# Designing a nanobody against a toxin-antitoxin repressor

The target is the cytotoxic translational repressor of a toxin-antitoxin stability system.

Target sequence: MNKINWTSKATKQARKLDRPVRVAIVDAVEQLAEMPDCQNVKALTNHLYGYRLRVGNYRVLFDWDGSIKIVEIQEVRKRDERTY

Starting nanobody, numbered sequentially along the chain: QVQLVETGGGLVQPGGSLKLSCAASGSISSLLRMGWYRQAPGKQRELVATMYRSGLIISEDSVKGRFTISRDNAKNTVYLQMNSLKPEDTAVYYCNAREPGSNGPEYWGQGTQVTVSS

Co-folded model of the target and the binder:
Amino acid sequence: MNKINWTSKATKQARKLDRPVRVAIVDAVEQLAEMPDCQNVKALTNHLYGYRLRVGNYRVLFDWDGSIKIVEIQEVRKRDERTY
Amino acid sequence: QVQLVETGGGLVQPGGSLKLSCAASGSISSLLRMGWYRQAPGKQRELVATMYRSGLIISEDSVKGRFTISRDNAKNTVYLQMNSLKPEDTAVYYCNAREPGSNGPEYWGQGTQVTVSS
Repeated sequence: MNKINWTSKATKQARKLDRPVRVAIVDAVEQLAEMPDCQNVKALTNHLYGYRLRVGNYRVLFDWDGSIKIVEIQEVRKRDERTY
Repeated sequence: QVQLVETGGGLVQPGGSLKLSCAASGSISSLLRMGWYRQAPGKQRELVATMYRSGLIISEDSVKGRFTISRDNAKNTVYLQMNSLKPEDTAVYYCNAREPGSNGPEYWGQGTQVTVSS
């Protein structure tokens, strides 16, 4: 199983969220220990980060290195297209 | 199905301590998380502390440094050590658990009353 590491940036973003939203996001993130066998994950191309996890109206941006079995949580963001 | 049973609630003076226990009817090592919520009269249920199978802990800021969550996988039990109790901590405390998976079930205990008053 992969080890889940949170960057300082992602941690701060998550701590600003209401508790129920934060629990929902952390529930979904903890399941990334099962990468690559995960739901709601999309590989990104031409992007700063390798992957996106969808949790309701939020996106968790992360990198995964299968060779060392590490998932690194880079950002927790609300979906921007909802504000057009 | 997982059954959760809380014990350890009671009446305590301000500054006192209590240790809550939550025994699960099955293995807790396979659960995504186990933890504690509380509900004071007239208030919404709020998170107190929860522990993920990875060891990650989320806790309410007002209880940090005073409450410690721990688990014993061999006994299928999660604990909440509550120190330096304040009247504001008076509530029904509920054990909560969730299984892994996007549709993983969530379970609640019946609750145990904690009352902090002189």

All structures and binding effects here are computed, not measured.

## Ser102 to Tyr, Asn103 to Ser

Problem: Estimate whether these CDR3 mutations improve, impair or maintain predicted binding relative to the starting design.

Solution: They likely improve it, and this candidate becomes the best design so far. The binder's Ser102 hydrogen-bonds to target Gln39, whereas tyrosine packs against that loop residue. The broad ring may cover it better, although position 103, which makes no steady contact in either form, could also contribute.

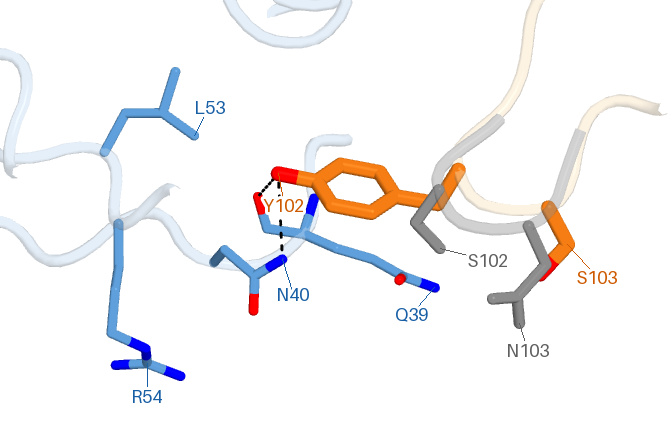
Ser102 to Tyr and Asn103 to Ser near target Gln39 and Asn40, with old side chains gray, new ones orange and target residues blue. The close-ups each come from a single predicted structure, whose polar contacts are dashed; a bond that most other predictions lack is treated as absent in the text.

## Ser59 to Glu, Pro100 to Gln, Tyr102 to Thr

Problem: Claim: this candidate binds better than the best design so far. Agree or disagree?

Solution: Disagree; it is predicted to bind worse. In CDR3, Thr102 still packs on target Gln39 and adds hydrogen bonds to Gln39 and, through backbone, Gln31. Binder positions 59 and 100 only graze the target before and after. The new bonds may not repay the loss of the ring or of proline's rigidity.

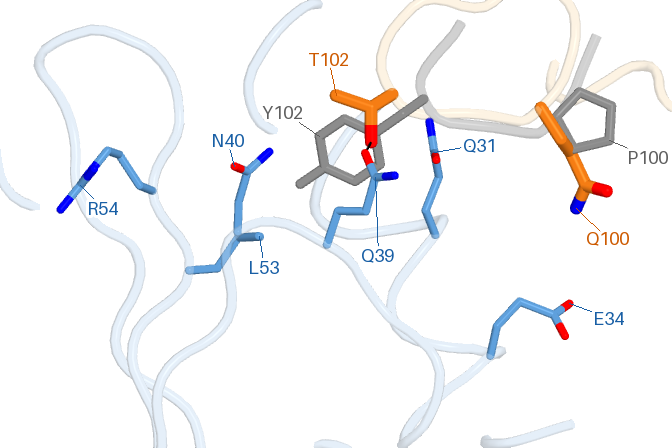
Tyr102 to Thr and Pro100 to Gln near target Gln31, Glu34 and Gln39.

## Ser54 to Ala, Tyr102 to Met

Problem: Explain how these mutations change predicted binding.

Solution: They erode it severely, leaving no reliable pose. The binder's Ser54, in CDR2, hydrogen-bonds to target Glu30, which alanine's side chain cannot do. Flexible methionine also replaces the ring lying against target Gln39. Either loss could matter.

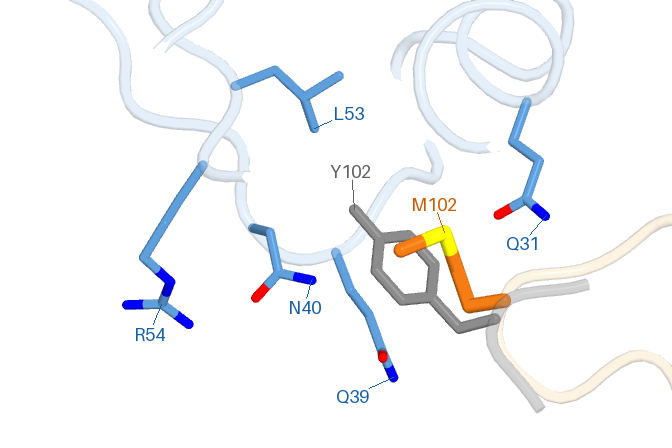
Tyr102 to Met near target Gln31, Gln39 and Asn40.

## Arg33 to Phe, Gly101 to Trp, Tyr102 to Ala

Problem: Describe the predicted binding consequence or two.

Solution: Steep decline, with no dependable placement. Phenylalanine cannot reproduce the salt bridge from CDR1's Arg33 to target Asp27. In CDR3, tryptophan may crowd the spot where Gly101 forms a backbone hydrogen bond with target Gln31, and alanine removes the ring at 102.

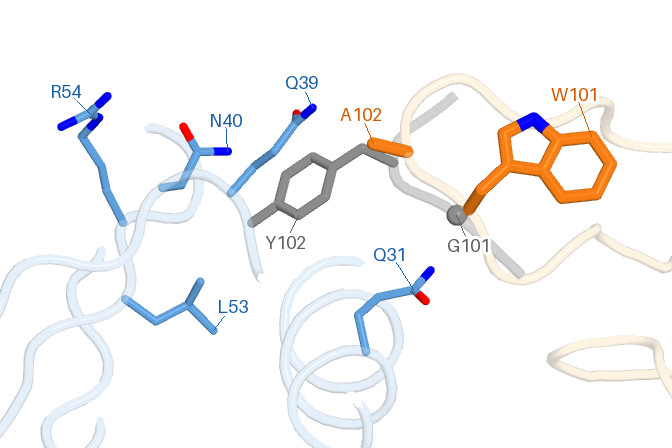
Tyr102 to Ala and Gly101 to Trp, superimposed on the earlier pose near target Gln31 and Gln39.

## Leu32 to Arg, Gly101 to Leu

Problem: Would these mutations tighten or loosen the modelled grip on the target?

Solution: Loosen it greatly, and the pose becomes uncertain. CDR1's Leu32 packs against target Asp27. Arginine might seem a natural partner for that acid, but the binder's Arg33 and Arg98 already pair with it. A third positive charge may fit poorly, as may leucine's bulk at binder position 101.

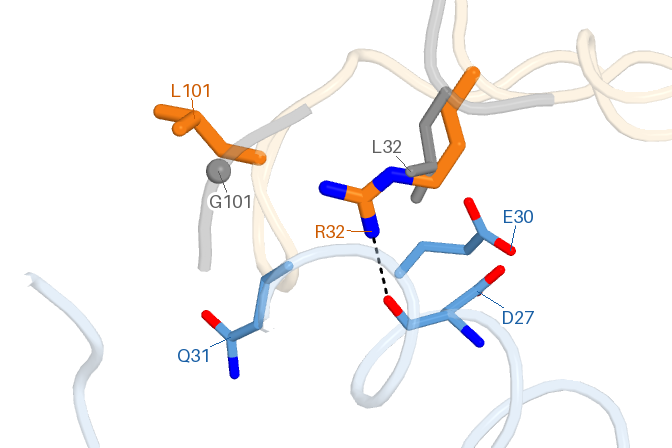
Leu32 to Arg and Gly101 to Leu near target Asp27, Glu30 and Gln31.

## Leu32 to Tyr, Arg33 to Trp

Problem: Consider these CDR1 mutations. Do they raise, lower or preserve predicted binding?

Solution: They lower it sharply, and no convincing complex emerges. Both original side chains pack on target Asp27, and arginine also balances its charge. Two large, neutral rings probably suit this acidic spot poorly.

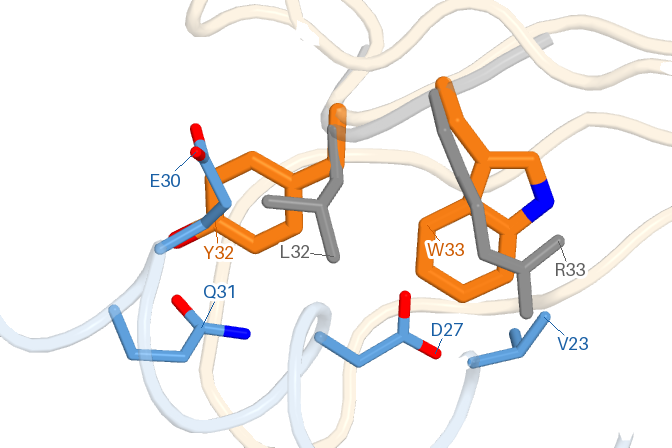
Leu32 to Tyr and Arg33 to Trp, superimposed on the earlier pose near target Val23 and Asp27.

## Tyr52 to Asn, Tyr102 to His

Problem: Estimate whether these mutations improve, impair or maintain predicted binding.

Solution: They likely impair it, and the binder sits differently. CDR2's Tyr52 packs on target Val26, Asp27 and Glu30, hydrogen-bonding to Asp27 and the Val23 backbone. Asn52 instead meets target Glu72, while His102 lies against target Ala43 and Tyr51. The move suggests that at least one tyrosine helps hold the original site.

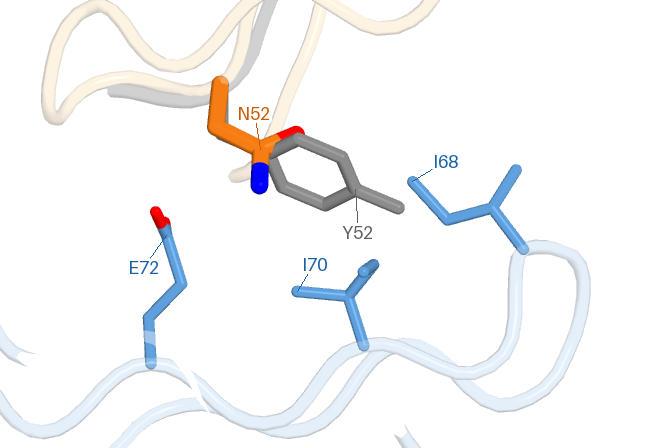
Tyr52 to Asn, with the designs superimposed near target Ile68, Ile70 and Glu72.

## Arg33 to Pro, Arg98 to Tyr, Tyr102 to Ala

Problem: Claim: this candidate outperforms the best design so far. Agree or disagree?

Solution: Disagree; predicted binding is far worse, with no trustworthy pose. The binder gives up both salt bridges to target Asp27, one from CDR1 and one from CDR3, along with the ring on target Gln39. Proline may additionally distort the backbone.

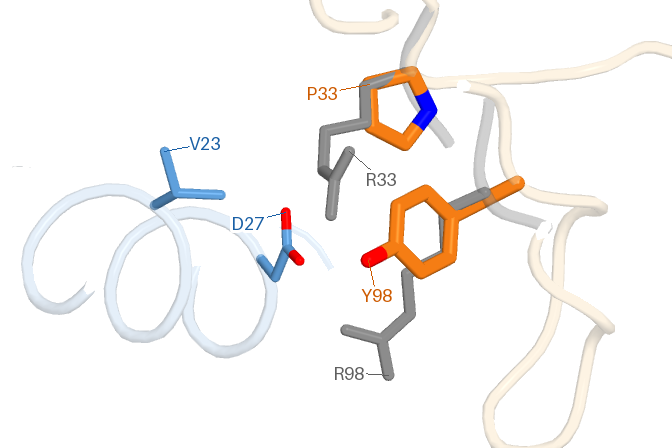
Arg98 to Tyr and Arg33 to Pro, superimposed on the earlier pose near target Val23 and Asp27.

## Arg33 to Lys, Ser59 to His, Gly101 to Ser

Problem: Explain briefly what these mutations do to predicted binding.

Solution: They erode it heavily, and the binder's placement is unresolved. Lysine keeps the charge facing target Asp27 but lacks arginine's flat, multipoint hydrogen-bonding group, so geometry may matter too. The changes at binder Ser59, which skims target Arg19 and Arg22, and at Gly101 prevent a firm attribution.

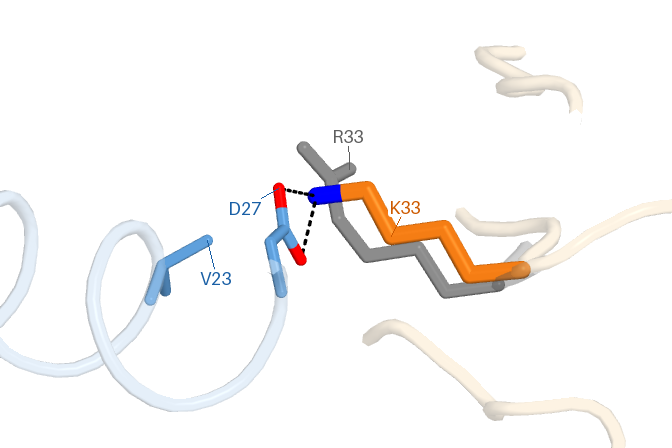
Arg33 to Lys near target Val23 and Asp27.

## Tyr52 to Phe, Ser54 to Ala, Leu56 to Val

Problem: Sum up the predicted effect of these CDR2 mutations or two.

Solution: Major decline, without a credible pose. Two binder hydroxyls disappear: that of Tyr52, which hydrogen-bonds to the target helix, and that of Ser54, which bonds to target Glu30. Their loss seems a likelier cause than shortening Leu56, which only brushes target Trp6, Val26 and Glu30.

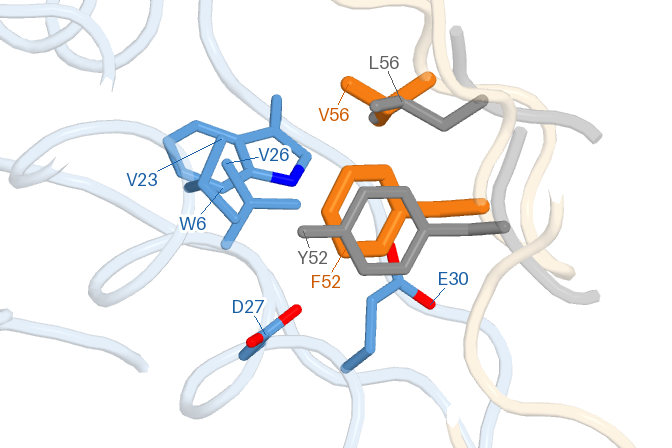
Tyr52 to Phe and Leu56 to Val near target Trp6, Val26, Asp27 and Glu30.

## Leu32 to Asn, Tyr52 to Phe

Problem: Would this pair tighten or loosen the predicted grip?

Solution: Loosen it substantially; no clear binding arrangement remains. Phenylalanine keeps the binder's ring but cannot make Tyr52's side-chain hydrogen bonds. Asparagine puts a polar amide where leucine packs on target Asp27. Both changes plausibly weaken the same patch.

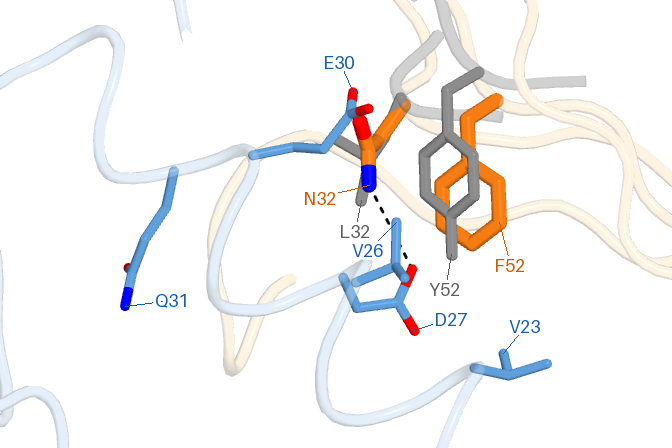
Tyr52 to Phe and Leu32 to Asn near target Val23, Val26 and Asp27.

## Gly101 to Ser, Tyr102 to Ser

Problem: Consider these CDR3 mutations. Do they raise, lower or preserve predicted binding?

Solution: They lower it. Ser101 keeps the backbone hydrogen bond to target Gln31, Ser102 bonds to target Gln31 and Gln39, and the binder's Leu32 gains packing on target Glu30. The ring's packing on Gln39 is gone, however, and extra hydrogen bonds again seem an inadequate substitute.

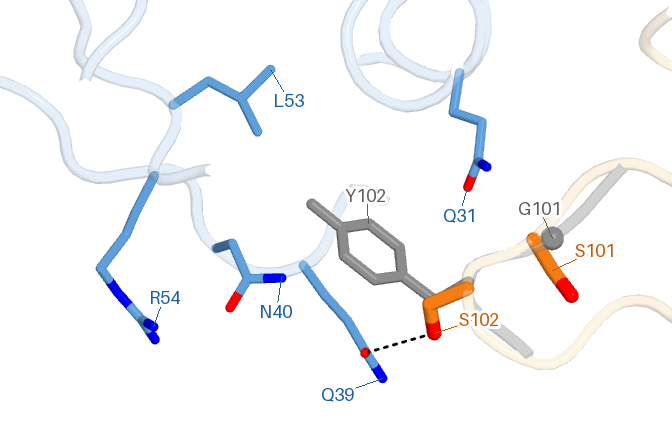
Tyr102 to Ser and Gly101 to Ser near target Gln31 and Gln39.

## Arg53 to Asp, Ser54 to Thr

Problem: Estimate whether these CDR2 mutations improve, impair or maintain predicted binding.

Solution: They likely impair it badly, and the complex is poorly defined. The binder's Arg53 forms a salt bridge with target Glu34, which aspartate would be expected to repel. Threonine retains a hydroxyl for target Glu30, though its added methyl could disturb the fit.

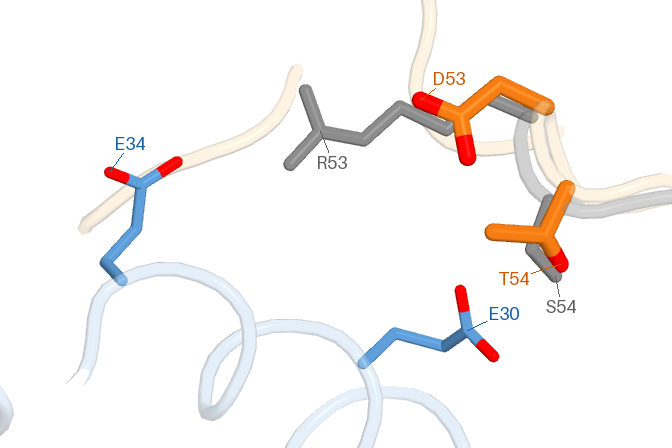
Arg53 to Asp and Ser54 to Thr, superimposed on the earlier pose near target Glu30 and Glu34.

## Leu32 to Ser, Arg33 to Tyr

Problem: Claim: these CDR1 mutations make a better binder. Agree or disagree?

Solution: Disagree; modelled binding is much worse, and no pose is convincing. Serine offers less packing surface than leucine against target Asp27. Tyrosine could donate a hydrogen bond to that acid, but cannot supply arginine's charge.

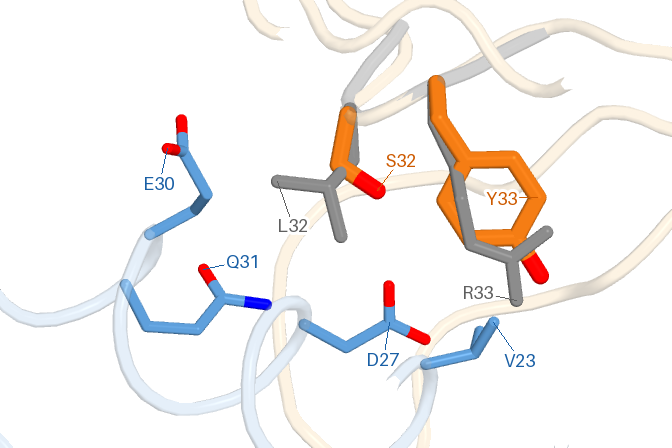
Arg33 to Tyr and Leu32 to Ser, superimposed on the earlier pose near target Asp27 and Gln31.

## Arg33 to Ser, Tyr52 to Phe, Leu56 to Tyr

Problem: Explain how predicted binding responds.

Solution: It erodes drastically, leaving the pose in doubt. Target Asp27 is deprived of both a salt bridge from Arg33 and a hydrogen bond from Tyr52. Those losses could suffice, so the result says little about a ring at binder position 56.

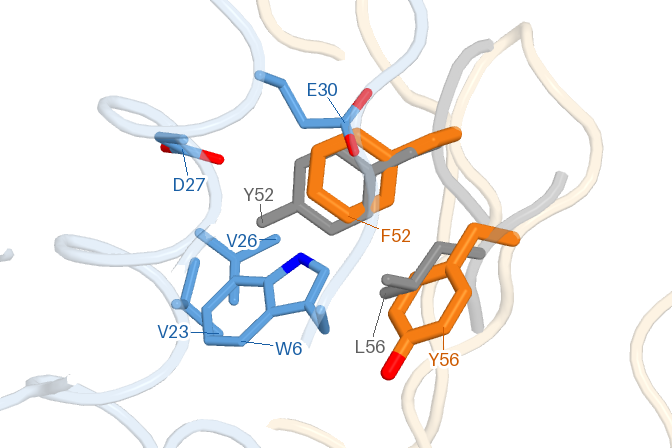
Tyr52 to Phe and Leu56 to Tyr, superimposed on the earlier pose near target Trp6, Val26 and Asp27.

## Ile58 to Leu, Ser59 to Met

Problem: Describe the predicted consequence of these CDR2 mutations or two.

Solution: Large improvement, making this the best design so far. Ile58 packs on target Arg22, Val23 and Val26, while Leu58 keeps only the valines, and Met59 has no steady contact. The binder's Leu32 gains packing on target Gln31, but its Tyr52 loses the bond to the Val23 backbone and its Asp61 loses a salt bridge to target Arg19. Leucine's branching may fit the nonpolar valines better, though the contacts do not explain so large a gain.

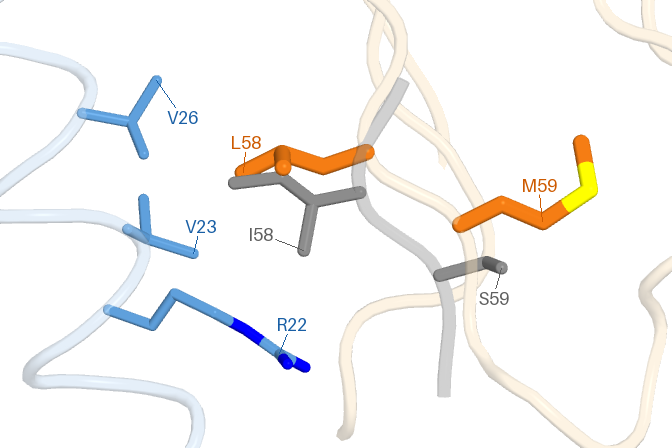
Ile58 to Leu and Ser59 to Met near target Arg22, Val23 and Val26.

## Leu56 to Phe, Glu99 to Leu, Pro105 to Glu

Problem: Would these mutations tighten or loosen the predicted grip of the best design so far?

Solution: Tighten it, and all three are kept. In CDR2, Leu56 only grazes target Val26 and Glu30, whereas Phe56 packs on Val26, plausibly extending the hydrophobic contact. CDR3 positions 99 and 105 make no steady contact before or after, but could act indirectly. The binder's Arg98 gains packing on target Asp27, while its Asp61 loses a salt bridge to target Arg15.

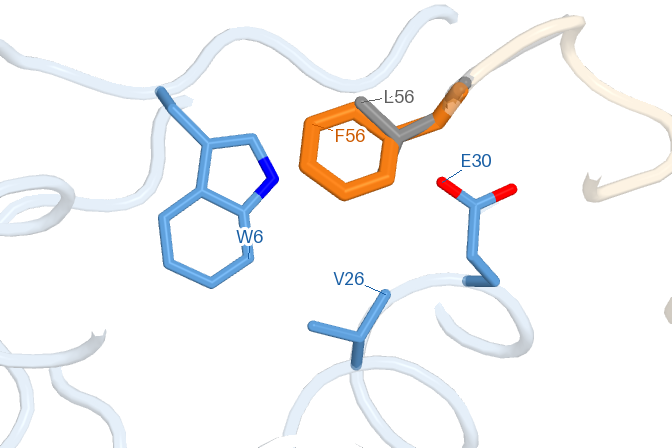
Leu56 to Phe near target Trp6, Val26 and Glu30.

## The design and its target

The best design overall carries Phe56, Leu58, Met59, Leu99, Tyr102, Ser103 and Glu105. It is predicted to bind far better than the starting nanobody, with a confidently modelled interface.

Final sequence: QVQLVETGGGLVQPGGSLKLSCAASGSISSLLRMGWYRQAPGKQRELVATMYRSGFILMEDSVKGRFTISRDNAKNTVYLQMNSLKPEDTAVYYCNARLPGYSGEEYWGQGTQVTVSS

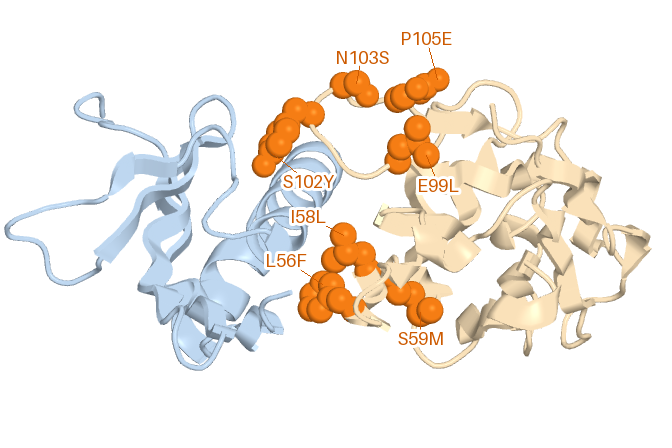
The final complex, with the target pale blue, the binder pale orange and the mutated side chains as orange spheres.

The predictions favor a binder that matches the target's acidic helix face. Target Asp27 takes salt bridges from Arg33 and Arg98, a hydrogen bond from Tyr52 and packing from Leu32. Target Glu30 pairs with the Ser54 hydroxyl, and target Glu34 with Arg53. The framework acids Glu46 and Glu60 complement target Arg19, although the binder's Lys64 remains near the like-charged target Arg15.

Around these polar contacts, the predictions favor nonpolar packing: leucine at binder position 58 against target Val23 and Val26, and phenylalanine at 56 against Val26. In CDR3, they favor glycine at 101 beside target Gln31 and tyrosine at 102 across target Gln31 and Gln39.

Because every candidate combines mutations, these single-position preferences are inferences. The predictions argue against replacing the binder's Leu32 or interface arginines, removing the hydroxyls at 52 and 54, adding bulk at 101, or trading the ring at 102 for a small polar side chain.